Q: The target is sirohydrochlorin cobaltochelatase from the Terrabacteria group, possibly a single domain of it: MTKMVYSPRFARELSRVASARVDQKIYDTLDIIEAVPSIGSRNIPRMIQVEFGEGVLKMVVDPFDIFYEYFDALDTVYVYTLVFQRQAR

The starting binder is a nanobody of 123 residues: DVQLVESGGGLVQPGGSLRLSCAASGFTLSTYHMSWFRQAPGKEREFIGAILRPGDYTYYADSEKGRFTISRDNSKNTLYLQMNSLRPEDTAVYYCAAIGGKFSLKAEEYDYWGQGTLVTVSS

Modelled complex:
């Protein structure tokens, strides 16, 4: 069974989600990650790549991105953060 | 230059405690997965545990049963291993190691190693 670990940063950001609908979608997405940890995108913003390294994966849950890593040696997903999406002007 | 320097090893009685340090220079310790390994005489290097970047997630080999705690102090760029309830079978050279890429339990995949510090548990 894949182990899911949530960083304090992710927990804090999740607590700030005001929409119950978005909140539920985040939980549903975490269930998907648990079932298929490799599912996330490797199309990572440069700042995120620098902070979390080459192993970071992304799942989109509008208006947020979930950034996580799968440590296959441990069969463990570590969820790093939840980030509000930004758009260039 | 990248360096890892272990210290804090020595002779300790069974049931005792010992805190090992691993001072890093030439890189920022928190940007690497950091692990402790040990090697007893005549044995292969054995993974003990790790603190993963980022987020300070710690993982321990089942054999330790909560006797060991890994931590780091980013202000001192230093990794620690707190060992409690020591037994003669814990006698080994203890190494810290750093891996910047994909986390692994395999010693041969680590990028940087310290020279080791000897821990002897004996009456």
């Amino acid at each position: 069974m894949t182990k899911m670990v949530y960083s304090p940063r992710f927990a804090r950001e999740l607590s700030r989600v005001a929409s119950a609908r978005v909140d539920q979608k985040i939980y549903d997405t975490l269930d998907i990650i648990e079932a298929v940890p490799s599912i996330g995108s490797r199309n990572i913003p440069r700042m995120i790549q620098v902070e979390f390294g080459e192993g970071v994966l992304k799942m989109v849950v509008d208006p947020f991105d979930i950034f996580y890593e799968y440590f296959d040696a441990l069969d463990t997903v570590y969820v790093y953060t939840l980030v509000f999406q930004r758009q260039a002007r | 230059d990248v360096q890892l320097v272990e210290s804090g090893g020595g002779l300790v009685q069974p049931g005792g405690s010992l805190r090992l340090s691993c001072a890093a220079s030439g890189f920022t310790l928190s940007t690497y997965h950091m692990s402790w390994f040990r090697q007893a005489p005549g044995k292969e290097r054995e993974f003990i545990g790790a603190i993963l970047r980022p987020g300070d997630y710690t993982y321990y080999a089942d054999s330790e049963k909560g006797r060991f705690t890994i931590s780091r102090d980013n202000s001192k760029n230093t990794l620690y291993l707190q060992m409690n309830s020591l037994r003669p079978e814990d006698t080994a050279v203890y190494y810290c190691a750093a891996i910047g890429g994909k986390f692994s339990l395999k010693a041969e995949e680590y990028d940087y190693w310290g020279q080791g510090t000897l821990v002897t548990v004996s009456s």

How does it sit on the target?

A: With residues numbered sequentially along each chain, not by an antibody scheme, CDR2 lies across the target's strand residues Val5, Phe71, Thr76, Tyr78 and Tyr80 and reaches its helical Phe52. The binder's His33, in CDR1, also meets Phe71, while CDR3 covers the target's helical Asp72, Ala73 and Leu74. All structures and binding effects here are computed, and would need experiments to confirm them.

Q: With that as the reference, do Pro54→Glu and Tyr57→Phe together hurt or help binding?

A: They are predicted to hurt badly. In the reference's CDR2, Pro54 rests against the target's Phe52 and Tyr80, and Tyr57 covers its Val5, Thr76 and Tyr78. The variant has no reliable placement. A charge beside aromatic rings or the lost hydroxyl could be responsible, but this pair cannot separate them.

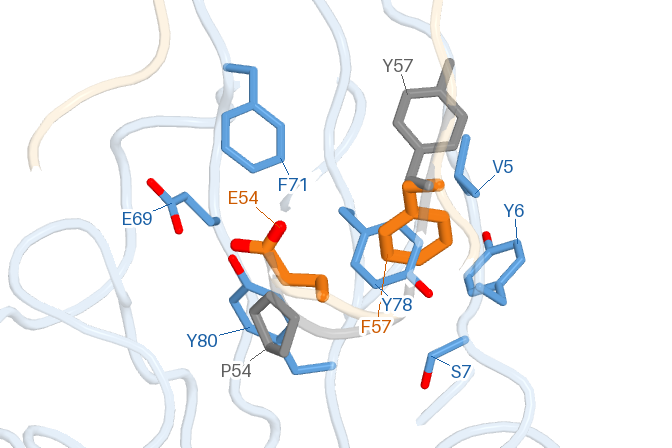
Tyr57→Phe and Pro54→Glu laid onto the reference pose, with old side chains gray, new ones orange, and target Val5, Tyr6, Ser7, Glu69, Phe71, Tyr78 and Tyr80 blue. Each close-up shows one of several predicted models, with close polar atoms joined by dashes; only those that persist from model to model count as bonds in the text.

Q: Does Tyr57→Ile alone leave affinity intact?

A: No, predicted affinity drops sharply, and no convincing pose remains. Isoleucine is hydrophobic but shorter and branched, so it probably cannot span the target's Val5, Thr76 and Tyr78 as a flat ring does.

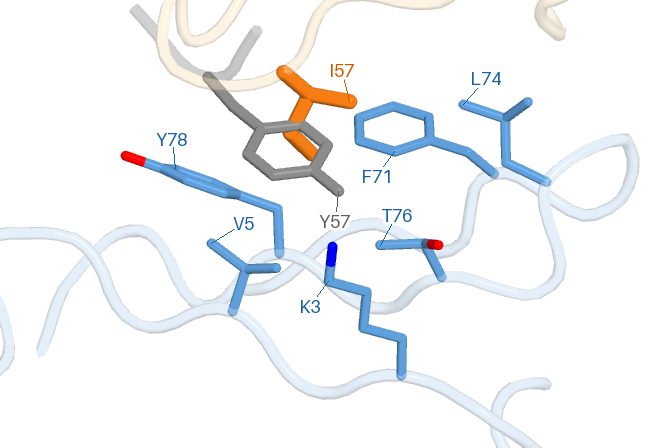
Tyr57→Ile beside target Lys3, Val5, Phe71, Leu74, Thr76 and Tyr78.

Q: Would an Arg53→Trp design be preferred over the reference?

A: No, the reference is expected to bind far better. Its Arg53, in CDR2, hydrogen-bonds to the backbone of target Phe52 and, through its own backbone, to target Tyr80. With tryptophan the placement is uncertain, perhaps because a rigid double ring fits poorly where a flexible chain lies.

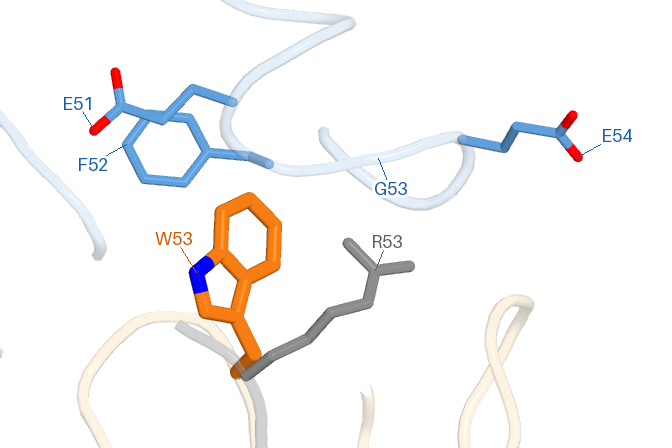
Arg53→Trp laid onto the reference pose, near target Glu51, Phe52, Gly53 and Glu54.

Q: Would Pro54→Val help or hurt the interaction?

A: Hurt, and greatly, in the prediction. Valine is nonpolar and similar in size, yet yields no dependable pose. Proline's ring may both fit the target's Phe52 and Tyr80 and hold the CDR2 backbone in shape.

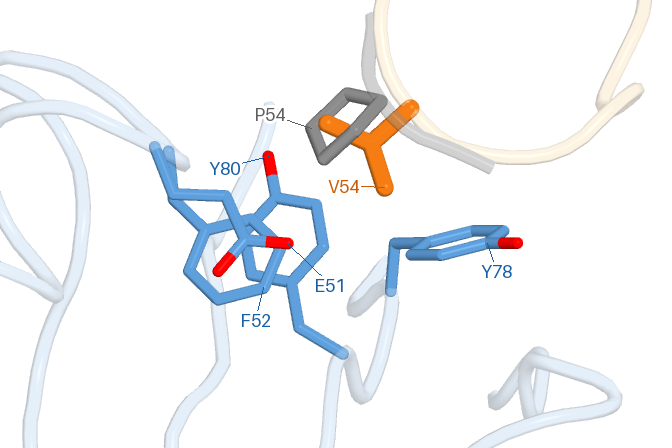
Pro54→Val with target Glu51, Phe52, Tyr78 and Tyr80.

Q: Say the binder takes Arg53→Asn and Phe103→Val. Gain, loss, or no real change?

A: A large predicted loss. Phe103, in CDR3, lies against the target's Phe71, Ala73 and Leu74. Valine offers less surface there, and asparagine may be too short to reach the target's Phe52 backbone. The new contacts are unresolved, and either change could be the cause.

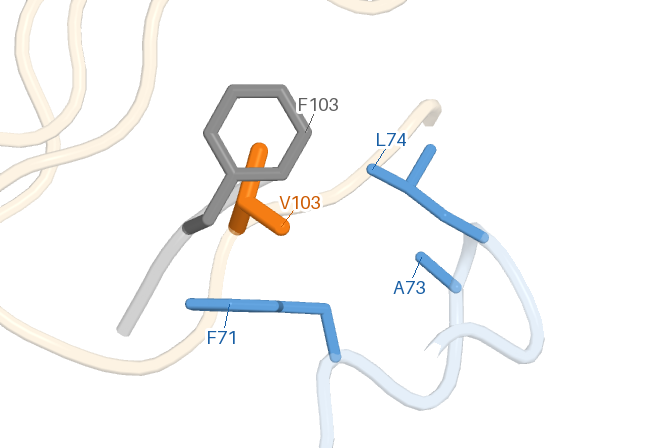
Phe103→Val with target Phe71, Ala73 and Leu74.

Q: Tell me whether Leu105→Trp hurts or helps.

A: It hurts modelled binding severely. Leu105, in CDR3, makes a compact hydrophobic contact with target Leu74. The variant cannot be placed with confidence, which suggests that tryptophan is too bulky and rigid beside that helix.

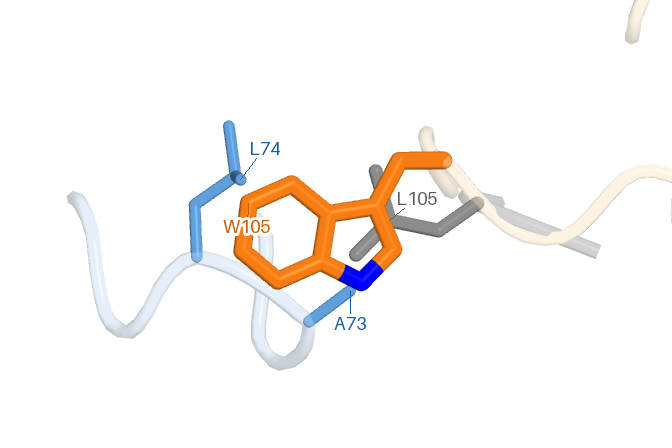
Leu105→Trp beside target Ala73 and Leu74.

Q: Is affinity preserved with Arg53→Trp plus Phe103→Pro?

A: No, computed affinity falls steeply, with no clear binding geometry. The tryptophan is already damaging alone. Proline removes the ring facing the target's Phe71, Ala73 and Leu74 and constrains CDR3, but its own effect is unknown.

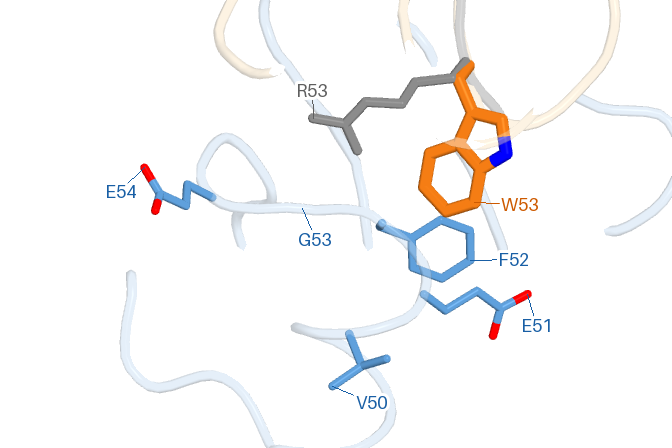
Arg53→Trp laid onto the reference pose, near target Val50, Glu51, Phe52, Gly53 and Glu54.

Q: Would a design with Gly55→Leu and Phe103→Met be preferred?

A: Yes, it is predicted to bind better, and it becomes the reference. Gly55, in CDR2, has no steady contact, whereas leucine reaches the target's Phe52, Tyr78 and Tyr80. Met103 keeps target Leu74 but gives up Phe71 and Ala73. New packing on the aromatic patch may outweigh that loss, though neither change can be credited separately.

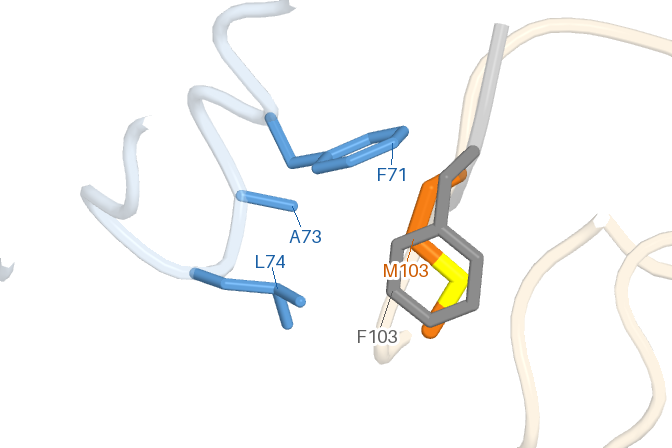
Phe103→Met with target Phe71, Ala73 and Leu74.

Q: On this new reference, would Leu52→Lys help or hurt?

A: It is expected to hurt a great deal. The binder's Leu52, in CDR2, sits against target Phe71. Lysine leaves the pose in doubt, plausibly because burying a charge at a hydrophobic contact is costly.

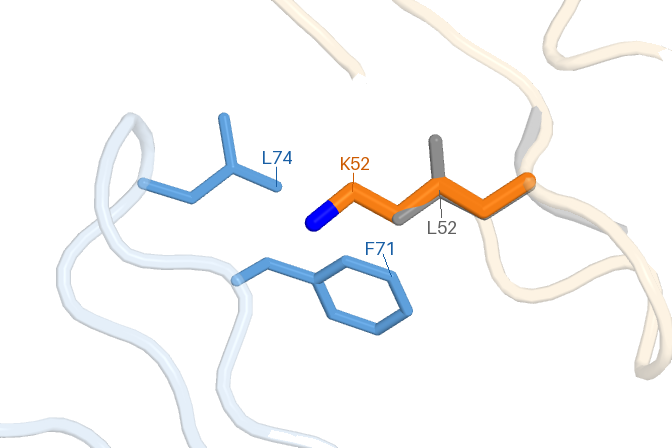
Leu52→Lys laid onto the reference pose, beside target Phe71 and Leu74.

Q: Suppose Tyr57→Gln and Leu105→Glu go in together. Gain, loss, or little difference?

A: A heavy loss, as modelled. Glutamine removes the ring over the target's Val5, Thr76 and Tyr78, while glutamate brings a charge toward its Leu74. Both could weaken nonpolar packing, but there is no trustworthy pose to show how.

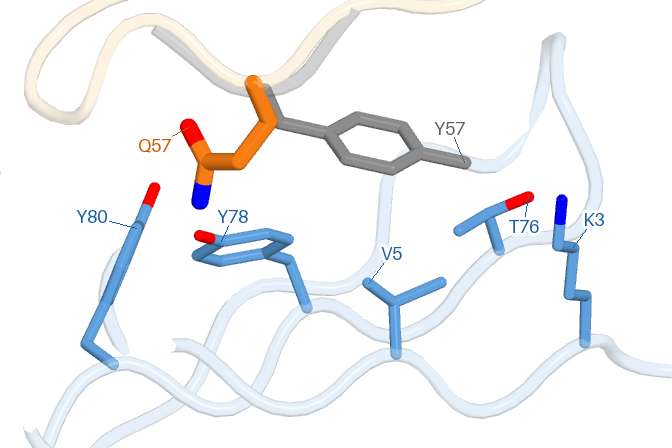
Tyr57→Gln laid onto the reference pose, with target Lys3, Val5, Thr76, Tyr78 and Tyr80.

Q: Say whether Arg53→Lys with Tyr57→Ile hurts or helps.

A: The pair hurts predicted binding greatly and has no settled placement. In this reference, Arg53 bonds to the target's Phe52 backbone and forms a salt bridge with its Glu69. Lysine keeps the charge. Losing the binder's Tyr57 ring could be explanation enough, since isoleucine there is damaging in the starting design.

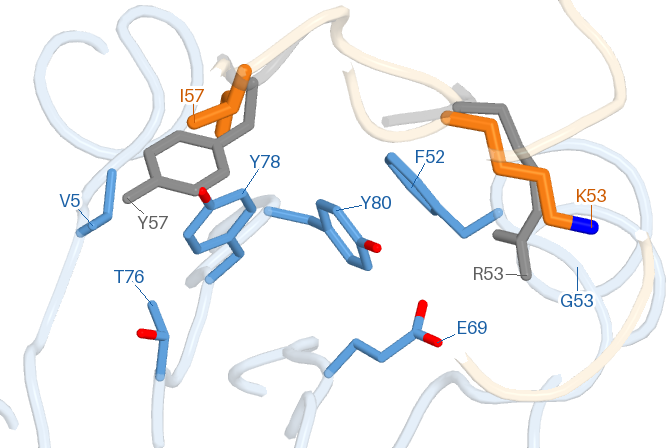
Tyr57→Ile and Arg53→Lys with target Val5, Phe52, Gly53, Glu69, Thr76, Tyr78 and Tyr80.

Q: Does Arg53→Lys by itself leave affinity intact?

A: Yes, predicted affinity is about the same, and the reference keeps arginine. Lysine loses the hydrogen bond and salt bridge and only grazes the target's Phe71 and Tyr80. Those bonds therefore seem dispensable with another long, positive side chain, which points to Tyr57→Ile as the previous design's problem.

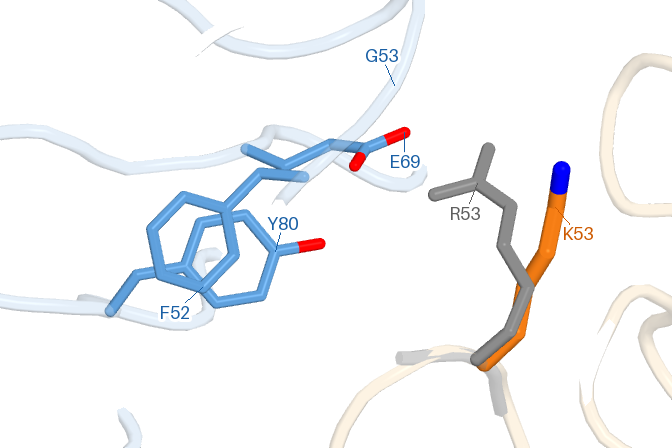
Arg53→Lys with target Phe52, Gly53, Glu69 and Tyr80.

Q: Would Pro54→Leu with Leu55→Asp be preferred over the reference?

A: No, the reference binds far better in the prediction. Its Pro54 and Leu55 both lean on the target's Phe52 and Tyr80, and Leu55 also meets Tyr78. The variant, whose pose is unreliable, loses proline's constraint and gains a charge near those rings. This pair alone cannot say which matters.

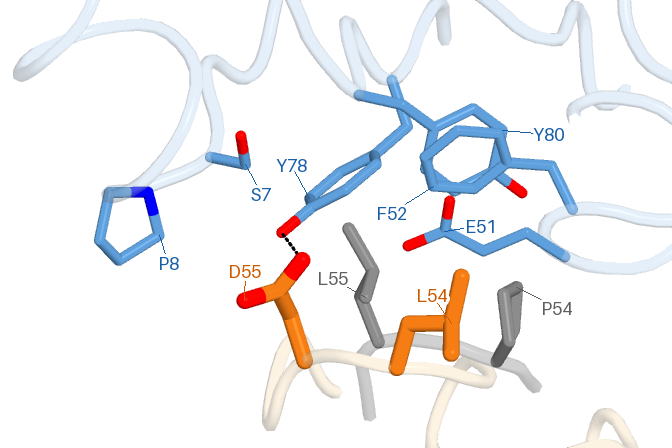
Leu55→Asp and Pro54→Leu with target Ser7, Pro8, Glu51, Phe52, Tyr78 and Tyr80.

Q: Would Leu55→Asp alone help or hurt?

A: Help, by a large predicted margin, and this design becomes the reference. Aspartate gives up target Phe52, stays against Tyr78 and Tyr80, and adds a hydrogen bond to Tyr78. A tyrosine hydroxyl is a good partner for a carboxylate, so this aromatic patch may reward a polar contact more than extra hydrophobic bulk. The previous loss now points to Pro54→Leu.

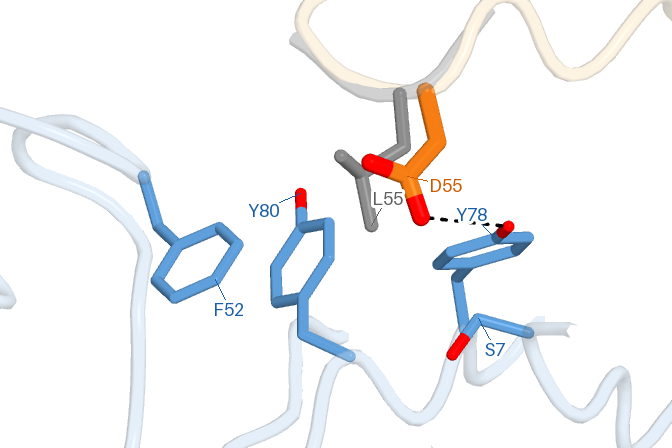
Leu55→Asp with target Ser7, Phe52, Tyr78 and Tyr80.

Q: Say Arg53→Gly and Leu105→Ser are added. Gain, loss, or no real change?

A: A large computed loss, with no well-defined pose. Glycine removes the side chain that reaches the target's Phe52 backbone and may loosen CDR2. Serine offers little to pack against target Leu74. Their shares of the loss are unknown.

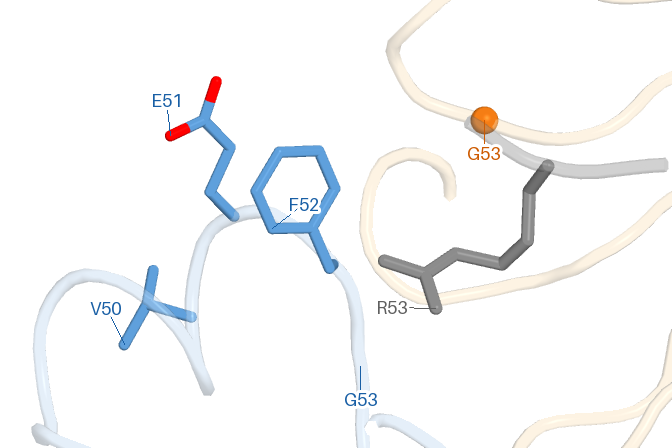
Arg53→Gly near target Val50, Glu51, Phe52 and Gly53.

Q: Does Pro54→Glu on its own hurt or help?

A: It is predicted to hurt badly. Proline's fit against the target's Phe52 and Tyr80 gives way to an uncertain placement. Since nonpolar valine also fares poorly here, losing the proline's shape probably matters beyond any cost of the charge.

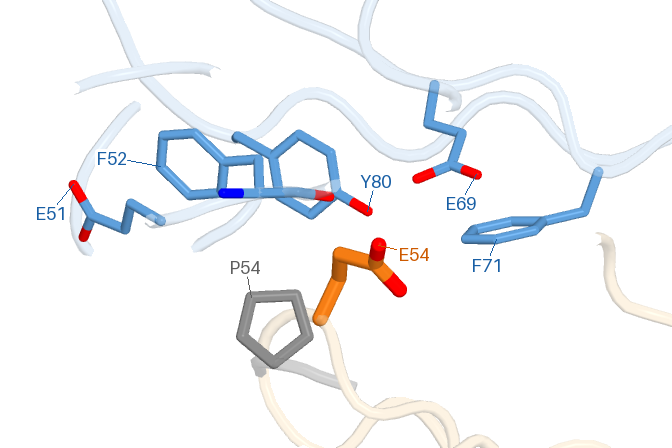
Pro54→Glu laid onto the reference pose, with target Glu51, Phe52, Glu69, Phe71 and Tyr80.

Q: Does Leu105→Arg leave affinity intact?

A: Yes, modelled affinity is about level, so the reference keeps leucine. Arginine lies against the target's Ala73 as well as Leu74, and the binder's Leu52 gains a contact with Leu74, without evident benefit. Unlike tryptophan, arginine has a flexible stem that may stand in for leucine while its charge stays in water.

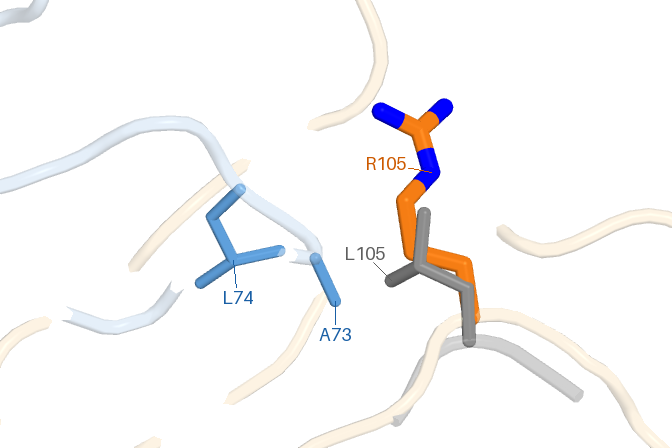
Leu105→Arg beside target Ala73 and Leu74.

Q: Which design comes out best overall?

A: The one carrying Gly55→Asp and Phe103→Met relative to the start: DVQLVESGGGLVQPGGSLRLSCAASGFTLSTYHMSWFRQAPGKEREFIGAILRPDDYTYYADSEKGRFTISRDNSKNTLYLQMNSLRPEDTAVYYCAAIGGKMSLKAEEYDYWGQGTLVTVSS

It is predicted to bind far better than the starting design, with moderate confidence in the interface. Its Tyr57 also hydrogen-bonds to target Lys3.

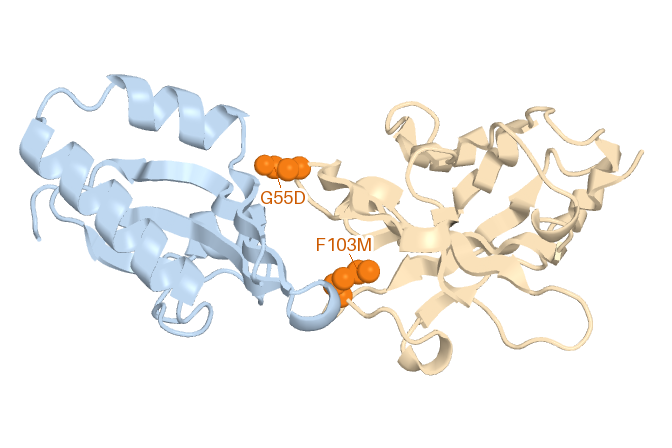
The whole final complex, with the target pale blue, the binder pale orange, and the changed side chains, Asp55 and Met103, as orange spheres.

Q: So what does this target want from a binder?

A: The predictions favor a CDR2 fitted to the target's aromatic surface: hydrophobic Leu52 on target Phe71, Pro54 on target Phe52 and Tyr80, Asp55 hydrogen-bonded to target Tyr78, and the broad Tyr57 ring across target Val5, Thr76 and Tyr78. Binder position 53 accepts a long, positive side chain, either arginine or lysine.

In CDR3, they favor Met103 and either leucine or arginine at 105 around target Leu74, although methionine's own contribution is never isolated. The binder's His33, Tyr59 and Lys102 meet target Phe71, Leu74 and Asp72 respectively, the last through a salt bridge, but no design varies them.

The predictions argue against replacing Pro54, and against lysine at 52, isoleucine at 57, or tryptophan at 53 or 105.